# Substitutions in a minibinder against a Bacillus phage minor head protein

The target is a phage minor head protein from Bacillus, possibly a single domain of it, and the binder is a 65-residue minibinder.

Target sequence: EVHRVQVPARMESAEKASKHANLEKVWNSTLDLKTRAGHRKLDGKTAKNGLFVSIYGGVGPAPGHMNNAKDDINCRCTISFKVNGKMPDTRRARKGGSGAGEVIPYQTYEEWYKTIENK

Starting binder sequence: SPEEVNAILVKMIEAMIEKRLKEGGSSKAKKRLAKEIKDFLRKNFDYLSDEDFNYYQLVKLLLTQ

A model of the two together, with the target as the first chain:
Amino acid sequence: EVHRVQVPARMESAEKASKHANLEKVWNSTLDLKTRAGHRKLDGKTAKNGLFVSIYGGVGPAPGHMNNAKDDINCRCTISFKVNGKMPDTRRARKGGSGAGEVIPYQTYEEWYKTIENK
Amino acid sequence: SPEEVNAILVKMIEAMIEKRLKEGGSSKAKKRLAKEIKDFLRKNFDYLSDEDFNYYQLVKLLLTQ
């Protein structure tokens, strides 16, 4: 049914999965050149006691919810997850930092940025 | 609309997952479903929200544990 395939059903499925796997909430930055520097550094970090801390002074449970304008205004970062210490094998990025979307092997923002610099 | 396309894609992948889980939960069946999810995400990534894309990446990873 429609209700079971919506957000509540997903949260219940993730909760059931946590009984059998170690699940960690992870900051997932947008891989493009517009992502603010402090959030680039958060990419790939796990929440501590359910919270992220930014160099801008924000503290909160998720991107966009840092209770701090410098973090939250126009933030396009999202949540991803580690399962038993492993990230998903791929993620989305903007080709060359500003181009069309693409799917790439997982790497952090800092690792990805090195691949698109002029080197 | 982008929201309508996303909703259609979510309905499609949820129906696929439901169908496969009804067919069985063996390790081999779960690996096949994970590959189907991977292929679906690669084909449709540009039309999915970041939240939905990330969610089905999680589902895929859980199936292979």
């Amino acid at each position: 049914e429609v209700h079971r395939v919506q957000v509540p059903a997903r949260m219940e499925s993730a909760e059931k999965a946590s009984k059998h796997a170690n699940l960690e909430k992870v900051w997932n930055s947008t891989l493009d050149l517009k992502t603010r520097a402090g959030h680039r550094k958060l990419d790939g970090k796990t929440a501590k006691n359910g919270l992220f801390v930014s160099i801008y002074g924000g503290v909160g449970p998720a991107p966009g919810h840092m209770n701090n304008a410098k973090d939250d205004i126009n933030c396009r970062c999202t949540i991803s997850f580690k399962v038993n210490g492993k990230m998903p094998d791929t993620r989305r990025a903007r080709k060359g930092g500003s181009g069309a979307g693409e799917v790439i092997p997982y790497q952090t923002y800092e690792e990805w940025y090195k691949t698109i610099e002029n080197k | 609309s982008p929201e309508e396309v996303n909703a259609i894609l979510v309905k499609m992948i949820e129906a696929m997952i439901e169908k496969r889980l009804k067919e069985g939960g063996s390790s081999k069946a779960k690996k096949r479903l994970a590959k189907e999810i991977k292929d679906f995400l690669r084909k449709n990534f540009d039309y999915l929200s970041d939240e939905d894309f990330n969610y089905y990446q999680l589902v895929k990873l859980l199936l292979t544990q």

Every structure and outcome described here is computed, not measured.

The target site spans a helical face from R10 to A17, strand residues including L23, T78 to F81 and V83, a loop through P88 and D89, and further strand positions at T90, R92 and G101 to V103. The starting binder meets it mainly with helix 3 and the end of helix 2. Each step alters the baseline, the best design so far, and is compared with it.

## Step 1: S49Q and F53D

S49Q and F53D leave the binder's predicted hold on the target far looser, with no reliable pose. In the baseline, loop residue S49 only grazes target R92, while F53 in helix 3 packs against target R91 and R92. Aspartate removes that broad nonpolar surface, a possible cause, although the two substitutions cannot be separated.

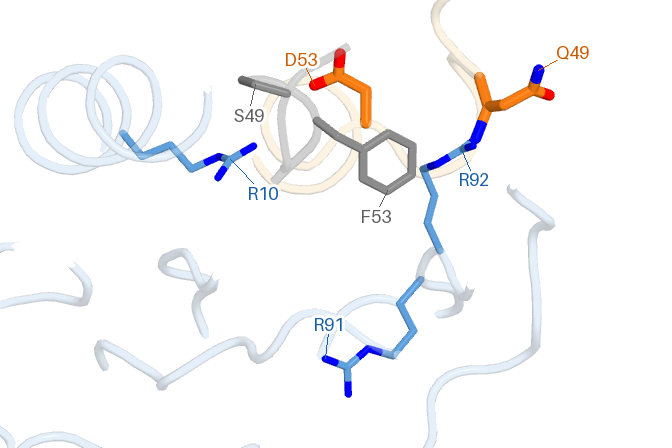
F53D and S49Q near target R10, R91 and R92, with old side chains gray, new ones orange and target residues blue. The close-ups each come from a single predicted structure, whose polar contacts are dashed; the text goes by what most predictions agree on, which may be fewer bonds.

## Step 2: Y55E

The Y55E change seems to hurt predicted binding severely, leaving the pose uncertain. Y55 in helix 3 packs against target R10. Glutamate could in principle pair with arginine, so the result suggests that an opposite charge cannot replace the tyrosine's ring here.

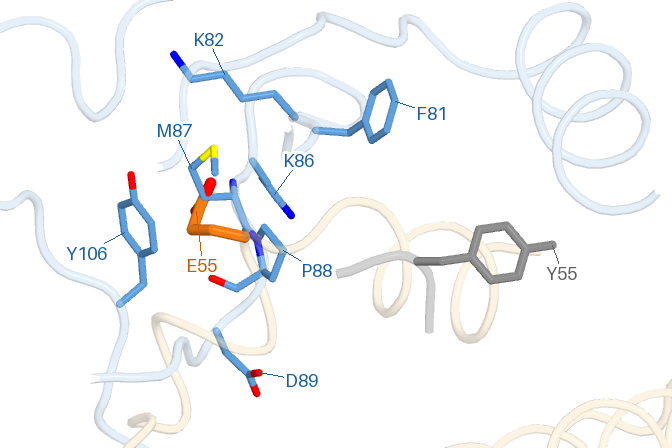
Y55E, with the variant laid onto the earlier pose, shown with target residues including F81, P88 and D89.

## Step 3: D46F, D50N and Q57E

If D46F, D50N and Q57E go ahead, the baseline is expected to be roughly matched. Position 46 in helix 2 makes no lasting contact either way. In helix 3, the neutral N50 gives up the salt bridge to target R92, which therefore appears dispensable. E57 keeps the hydrogen bonds to target T90 and packs there instead of on P88. The baseline is unchanged.

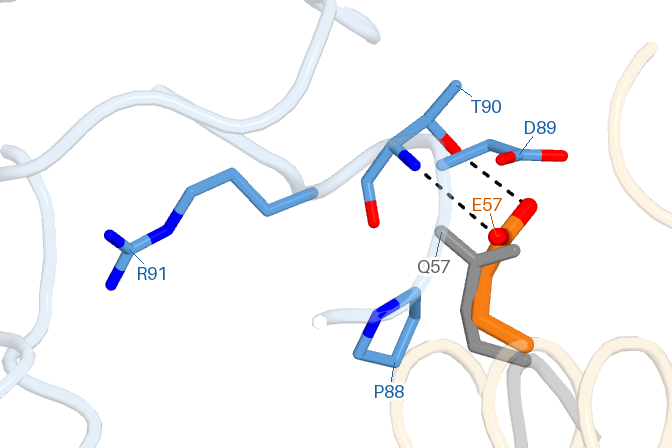
Q57E beside target P88, D89, T90 and R91.

## Step 4: Y55F and L58H

Predicted binding, given Y55F and L58H, drops steeply, and no dependable pose emerges. Phenylalanine keeps the ring that lies against target R10 but lacks the hydroxyl. Histidine puts a polar ring where L58, also in helix 3, packs on target F81. Either could be responsible.

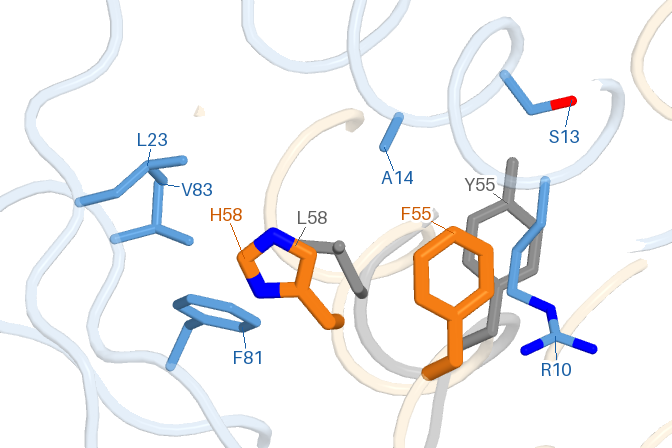
Y55F and L58H with target R10, S13, A14, L23, F81 and V83.

## Step 5: L58M

L58M leaves the predicted hold tighter. Leucine packs on target F81, whereas methionine reaches both F81 and L23, suggesting that a longer, flexible side chain fills this hydrophobic patch better. Binder N54 also gains packing on target S80, and binder L61 on target K86. L58M enters the baseline.

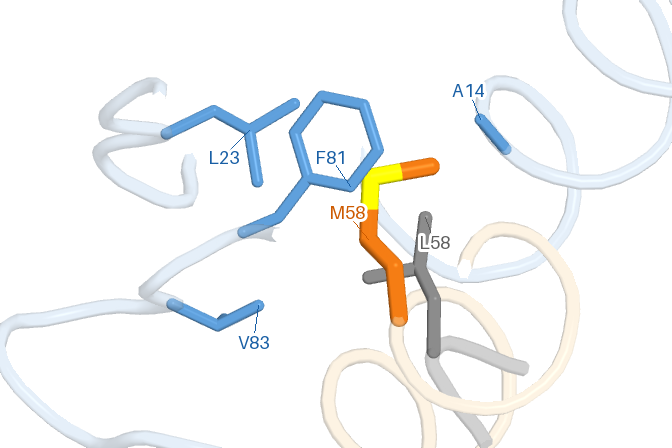
L58M among target A14, L23, F81 and V83.

## Step 6: F45Y, F53E and V59Q

The F45Y, F53E and V59Q changes seem to hurt predicted binding. Y45 in helix 2 keeps its contacts with target R92 and V103 but loses G101 and E102. E53 gains a salt bridge to target R92 while losing packing on R91 and V103, and Q59 in helix 3 loses the valine's contact with target S13. Binder E14, L21 and Y55 also lose contacts with the target helix. The new charge pair apparently fails to offset these losses.

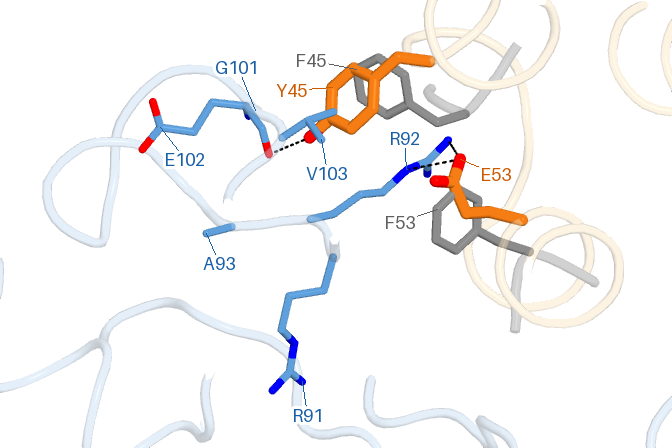
F45Y and F53E near target R91 to A93 and G101 to V103.

## Step 7: V10M, E14Y and N54R

With V10M, E14Y and N54R, the baseline is predicted to remain much the better binder, and the variant cannot be placed reliably. In helix 1, V10 has no stable contact and E14 hydrogen-bonds to target S13. N54 in helix 3 hydrogen-bonds to target T78 and the I79 backbone, and packs on I79 and S80. Arginine may be too long for that close fit, although it is not tested alone.

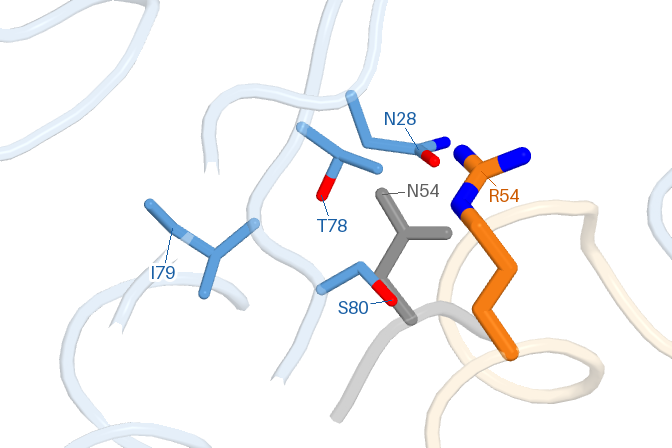
N54R beside target N28, T78, I79 and S80.

## Step 8: I17M and Y55P

Computed binding falls sharply with I17M and Y55P, leaving no trustworthy pose. I17 in helix 1 packs on target S13. In this baseline, Y55 packs on target R10, S13 and A14 and hydrogen-bonds to the backbone of R10 and A14. Proline cannot reproduce those contacts and tends to disrupt helices, making it the likelier cause.

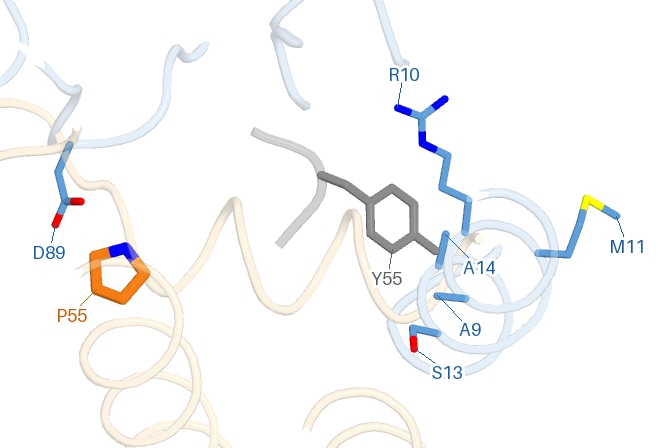
Y55P, with the variant laid onto the earlier pose, shown with target residues including R10, S13 and A14.

## Step 9: M58F, L61F and L63M

M58F, L61F and L63M leave the modelled hold far looser and the pose unresolved. All three lie in helix 3, where M58 packs on target L23 and F81, L61 on V83 and K86 to P88, and L63 on A17. Two rigid rings may overcrowd this surface, but the methionine could also contribute.

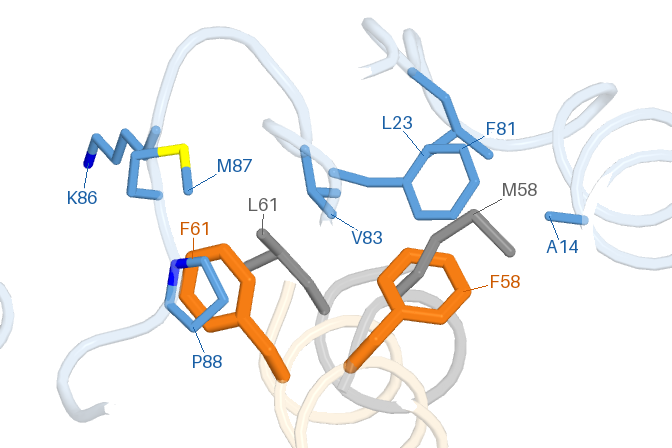
L61F and M58F with target residues including L23, F81, V83 and P88.

## Step 10: F45L, Y56W and Q57E

The F45L, Y56W and Q57E changes seem to do little to predicted binding. L45 still packs on target R92, E102 and V103, but loses G101 and the backbone hydrogen bond to R92. Position 56 in helix 3 has no lasting contact before or after, and E57 retains target P88 and one hydrogen bond to T90. Binder K60 loses its salt bridge to target D89 without evident cost. None is carried forward.

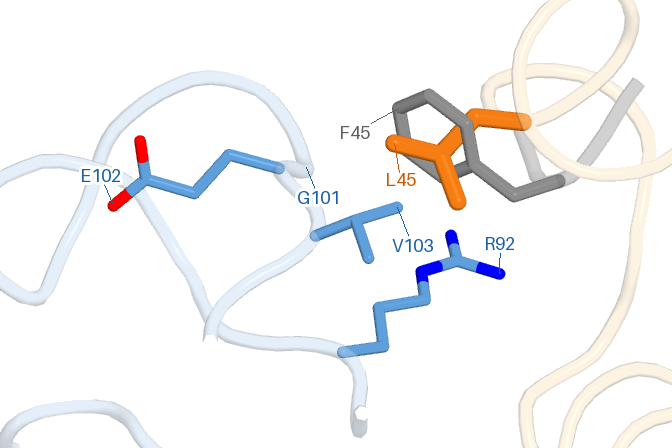
F45L beside target R92, G101, E102 and V103.

## Step 11: F45Y, S49F and D50R

If F45Y, S49F and D50R go ahead, the baseline is expected to be by far the better binder, as the variant has no convincing pose. All three positions lie by target R92, which F45 packs against, S49 grazes and D50 pairs with. Whereas step 3 only neutralizes position 50, arginine reverses its charge and may repel target R92. The two aromatic substitutions may share the blame.

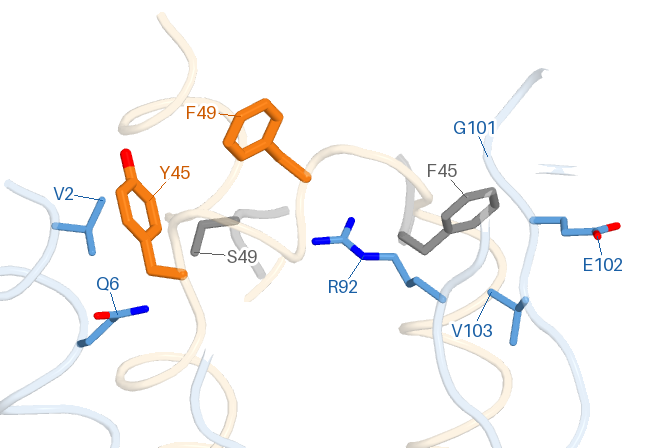
F45Y and S49F, with the variant laid onto the earlier pose, shown with target residues including R92 and G101 to V103.

## Step 12: E51Q

Predicted binding, given E51Q, stays about level. E51 in helix 3 only brushes target R10 and T78. Glutamine hydrogen-bonds to the backbone of target E1 and I79 and packs on T78 and I79, while binder F53 loses target R91. The added contacts bring no clear benefit, and the baseline stands.

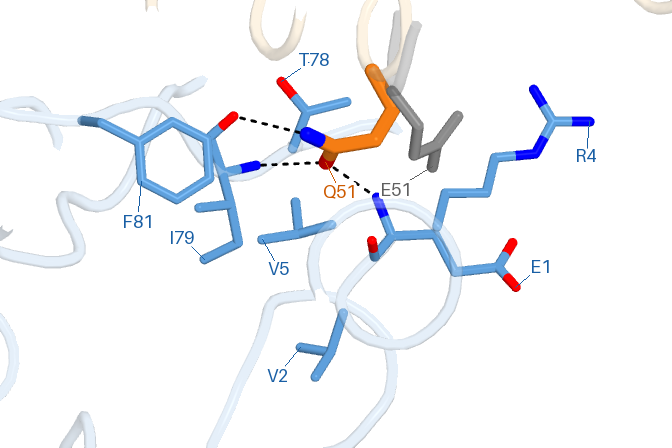
E51Q near target residues including E1, T78 and I79.

## Step 13: L21I, E51D and Q57A

L21I, E51D and Q57A leave the predicted hold much looser. Position 21 in helix 1 still packs on target K16, and position 51 remains marginal. A57 keeps target P88 but loses both hydrogen bonds to T90. The pose also shifts, so the decline cannot be assigned to those bonds.

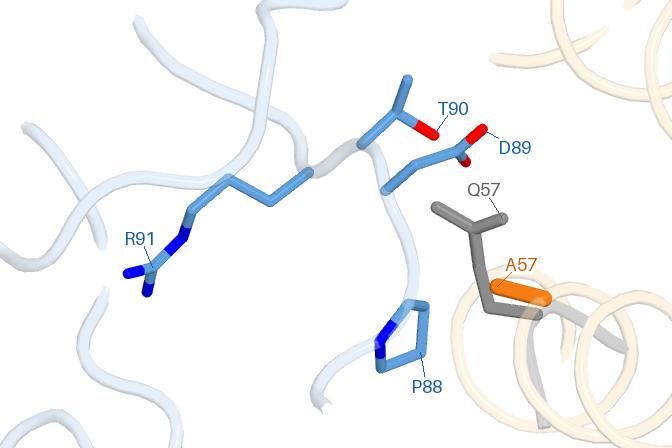
Q57A beside target P88, D89, T90 and R91.

## Step 14: L63N

The L63N change seems to hurt predicted binding greatly, and no reliable pose remains. L63 packs on target A17, a small nonpolar residue poorly matched by a polar amide. Asparagine also favors helices less than leucine does, so it may unsettle the end of helix 3.

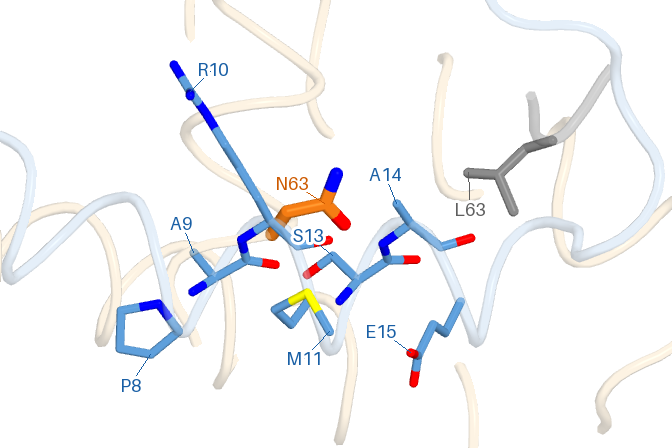
L63N, with the variant laid onto the earlier pose, shown with target P8 to M11 and S13 to E15.

## Step 15: L21Y and L48Q

With L21Y and L48Q, the baseline is expected to be about matched. Y21 packs on target H20 instead of K16, and loop residue Q48 keeps the hydrogen bond to target R92, which uses the binder's backbone. As the pose shifts, binder E14 and E18 gain contacts with target S13, K16 and H20, while binder F45 loses target R92 and G101. Gains and losses appear to cancel, and neither substitution is kept.

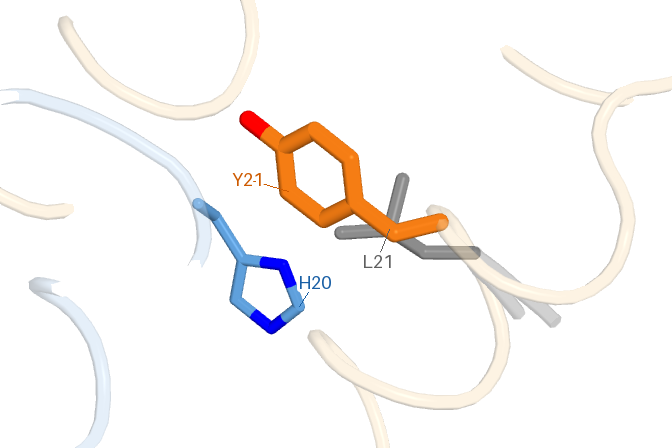
L21Y beside target H20, with the old binder laid onto the new pose.

## Step 16: R42L, K60Q and L61M

Predicted binding rises with R42L, K60Q and L61M. R42 in helix 2 has no stable contact, whereas leucine packs on target V103. Q60 in helix 3 gives up the salt bridge to target D89, and M61 retains V83 and K86 to P88. Binder Y56 and M58 gain packing on target R10 and A14, respectively. Added nonpolar contact plausibly explains the gain, although no substitution is isolated. All three enter the baseline.

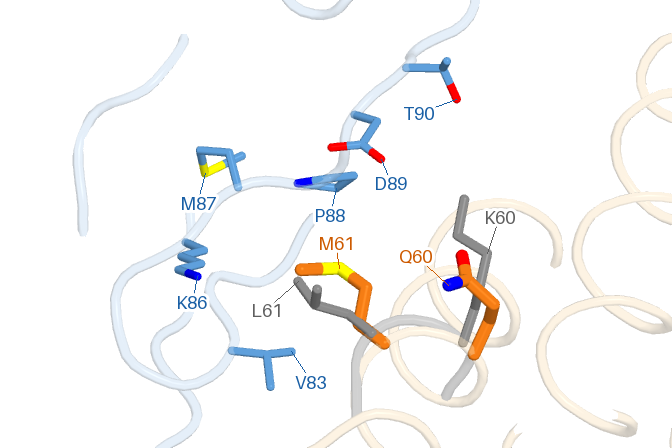
L61M and K60Q with target V83 and K86 to T90.

## Step 17: F53L and Q57N

F53L and Q57N leave the predicted hold tighter. L53 only grazes target R92, against which phenylalanine packs. N57 keeps target P88 but loses the hydrogen bonds to T90, and binder M58 loses target A14. These losses do not explain the improvement, but they suggest that neither the ring at 53 nor the T90 bonds are essential. Both substitutions are kept.

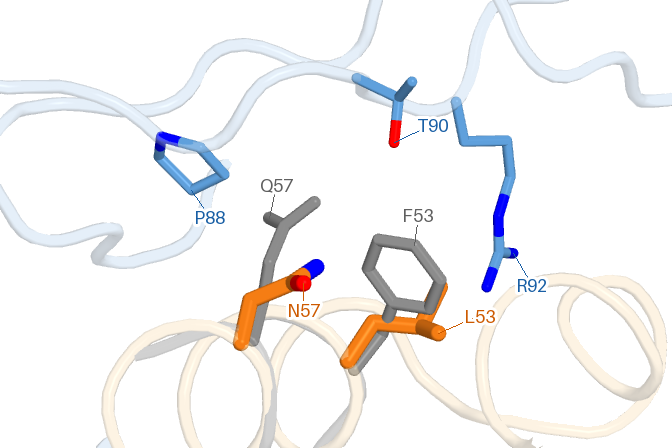
Q57N and F53L near target P88, T90 and R92.

## Final design

The best design carries R42L, F53L, Q57N, L58M, K60Q and L61M. It is predicted to bind far better than the starting design, with a confidently modelled interface.

Final binder sequence: SPEEVNAILVKMIEAMIEKRLKEGGSSKAKKRLAKEIKDFLLKNFDYLSDEDLNYYNMVQMLLTQ

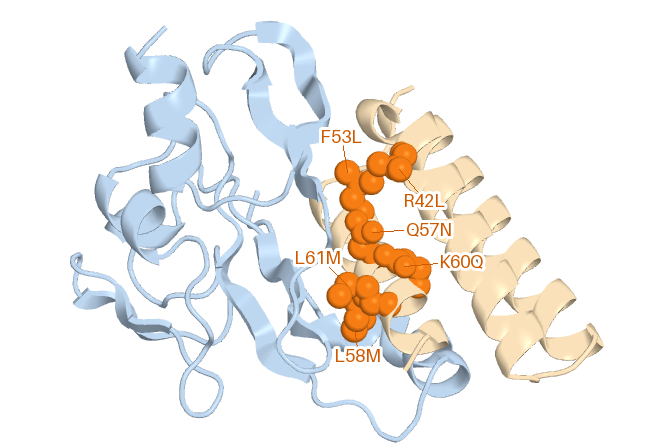
The final complex, with the target pale blue, the binder pale orange and side chains that differ from the start as orange spheres.

## What the predictions favor for this target

The predictions favor a nonpolar face on binder helix 3, with flexible methionines at 58, against target L23 and F81, and at 61, against V83 and K86 to P88. Leucines at 62 and 63 cover target A17. Tyrosine at 55 meets the target helix at R10 and A14, and a compact asparagine at 54 hydrogen-bonds to target T78 and I79. In helix 2, leucine at 42 and phenylalanine or leucine at 45 pack on target V103.

The best design has leucine at 53 and asparagine at 57. It retains salt bridges from binder K38, D50 and D52 to target D89, R92 and R10, respectively, although those made by D50 and the original K60 appear expendable.

The clearest substitutions to avoid are Y55E and L63N, each strongly unfavorable alone in the predictions. Weaker evidence, from combined substitutions, argues against acidic residues at 53, rings at 58 and 61, arginine at 50 or 54, tyrosine at 45, proline at 55 and alanine at 57.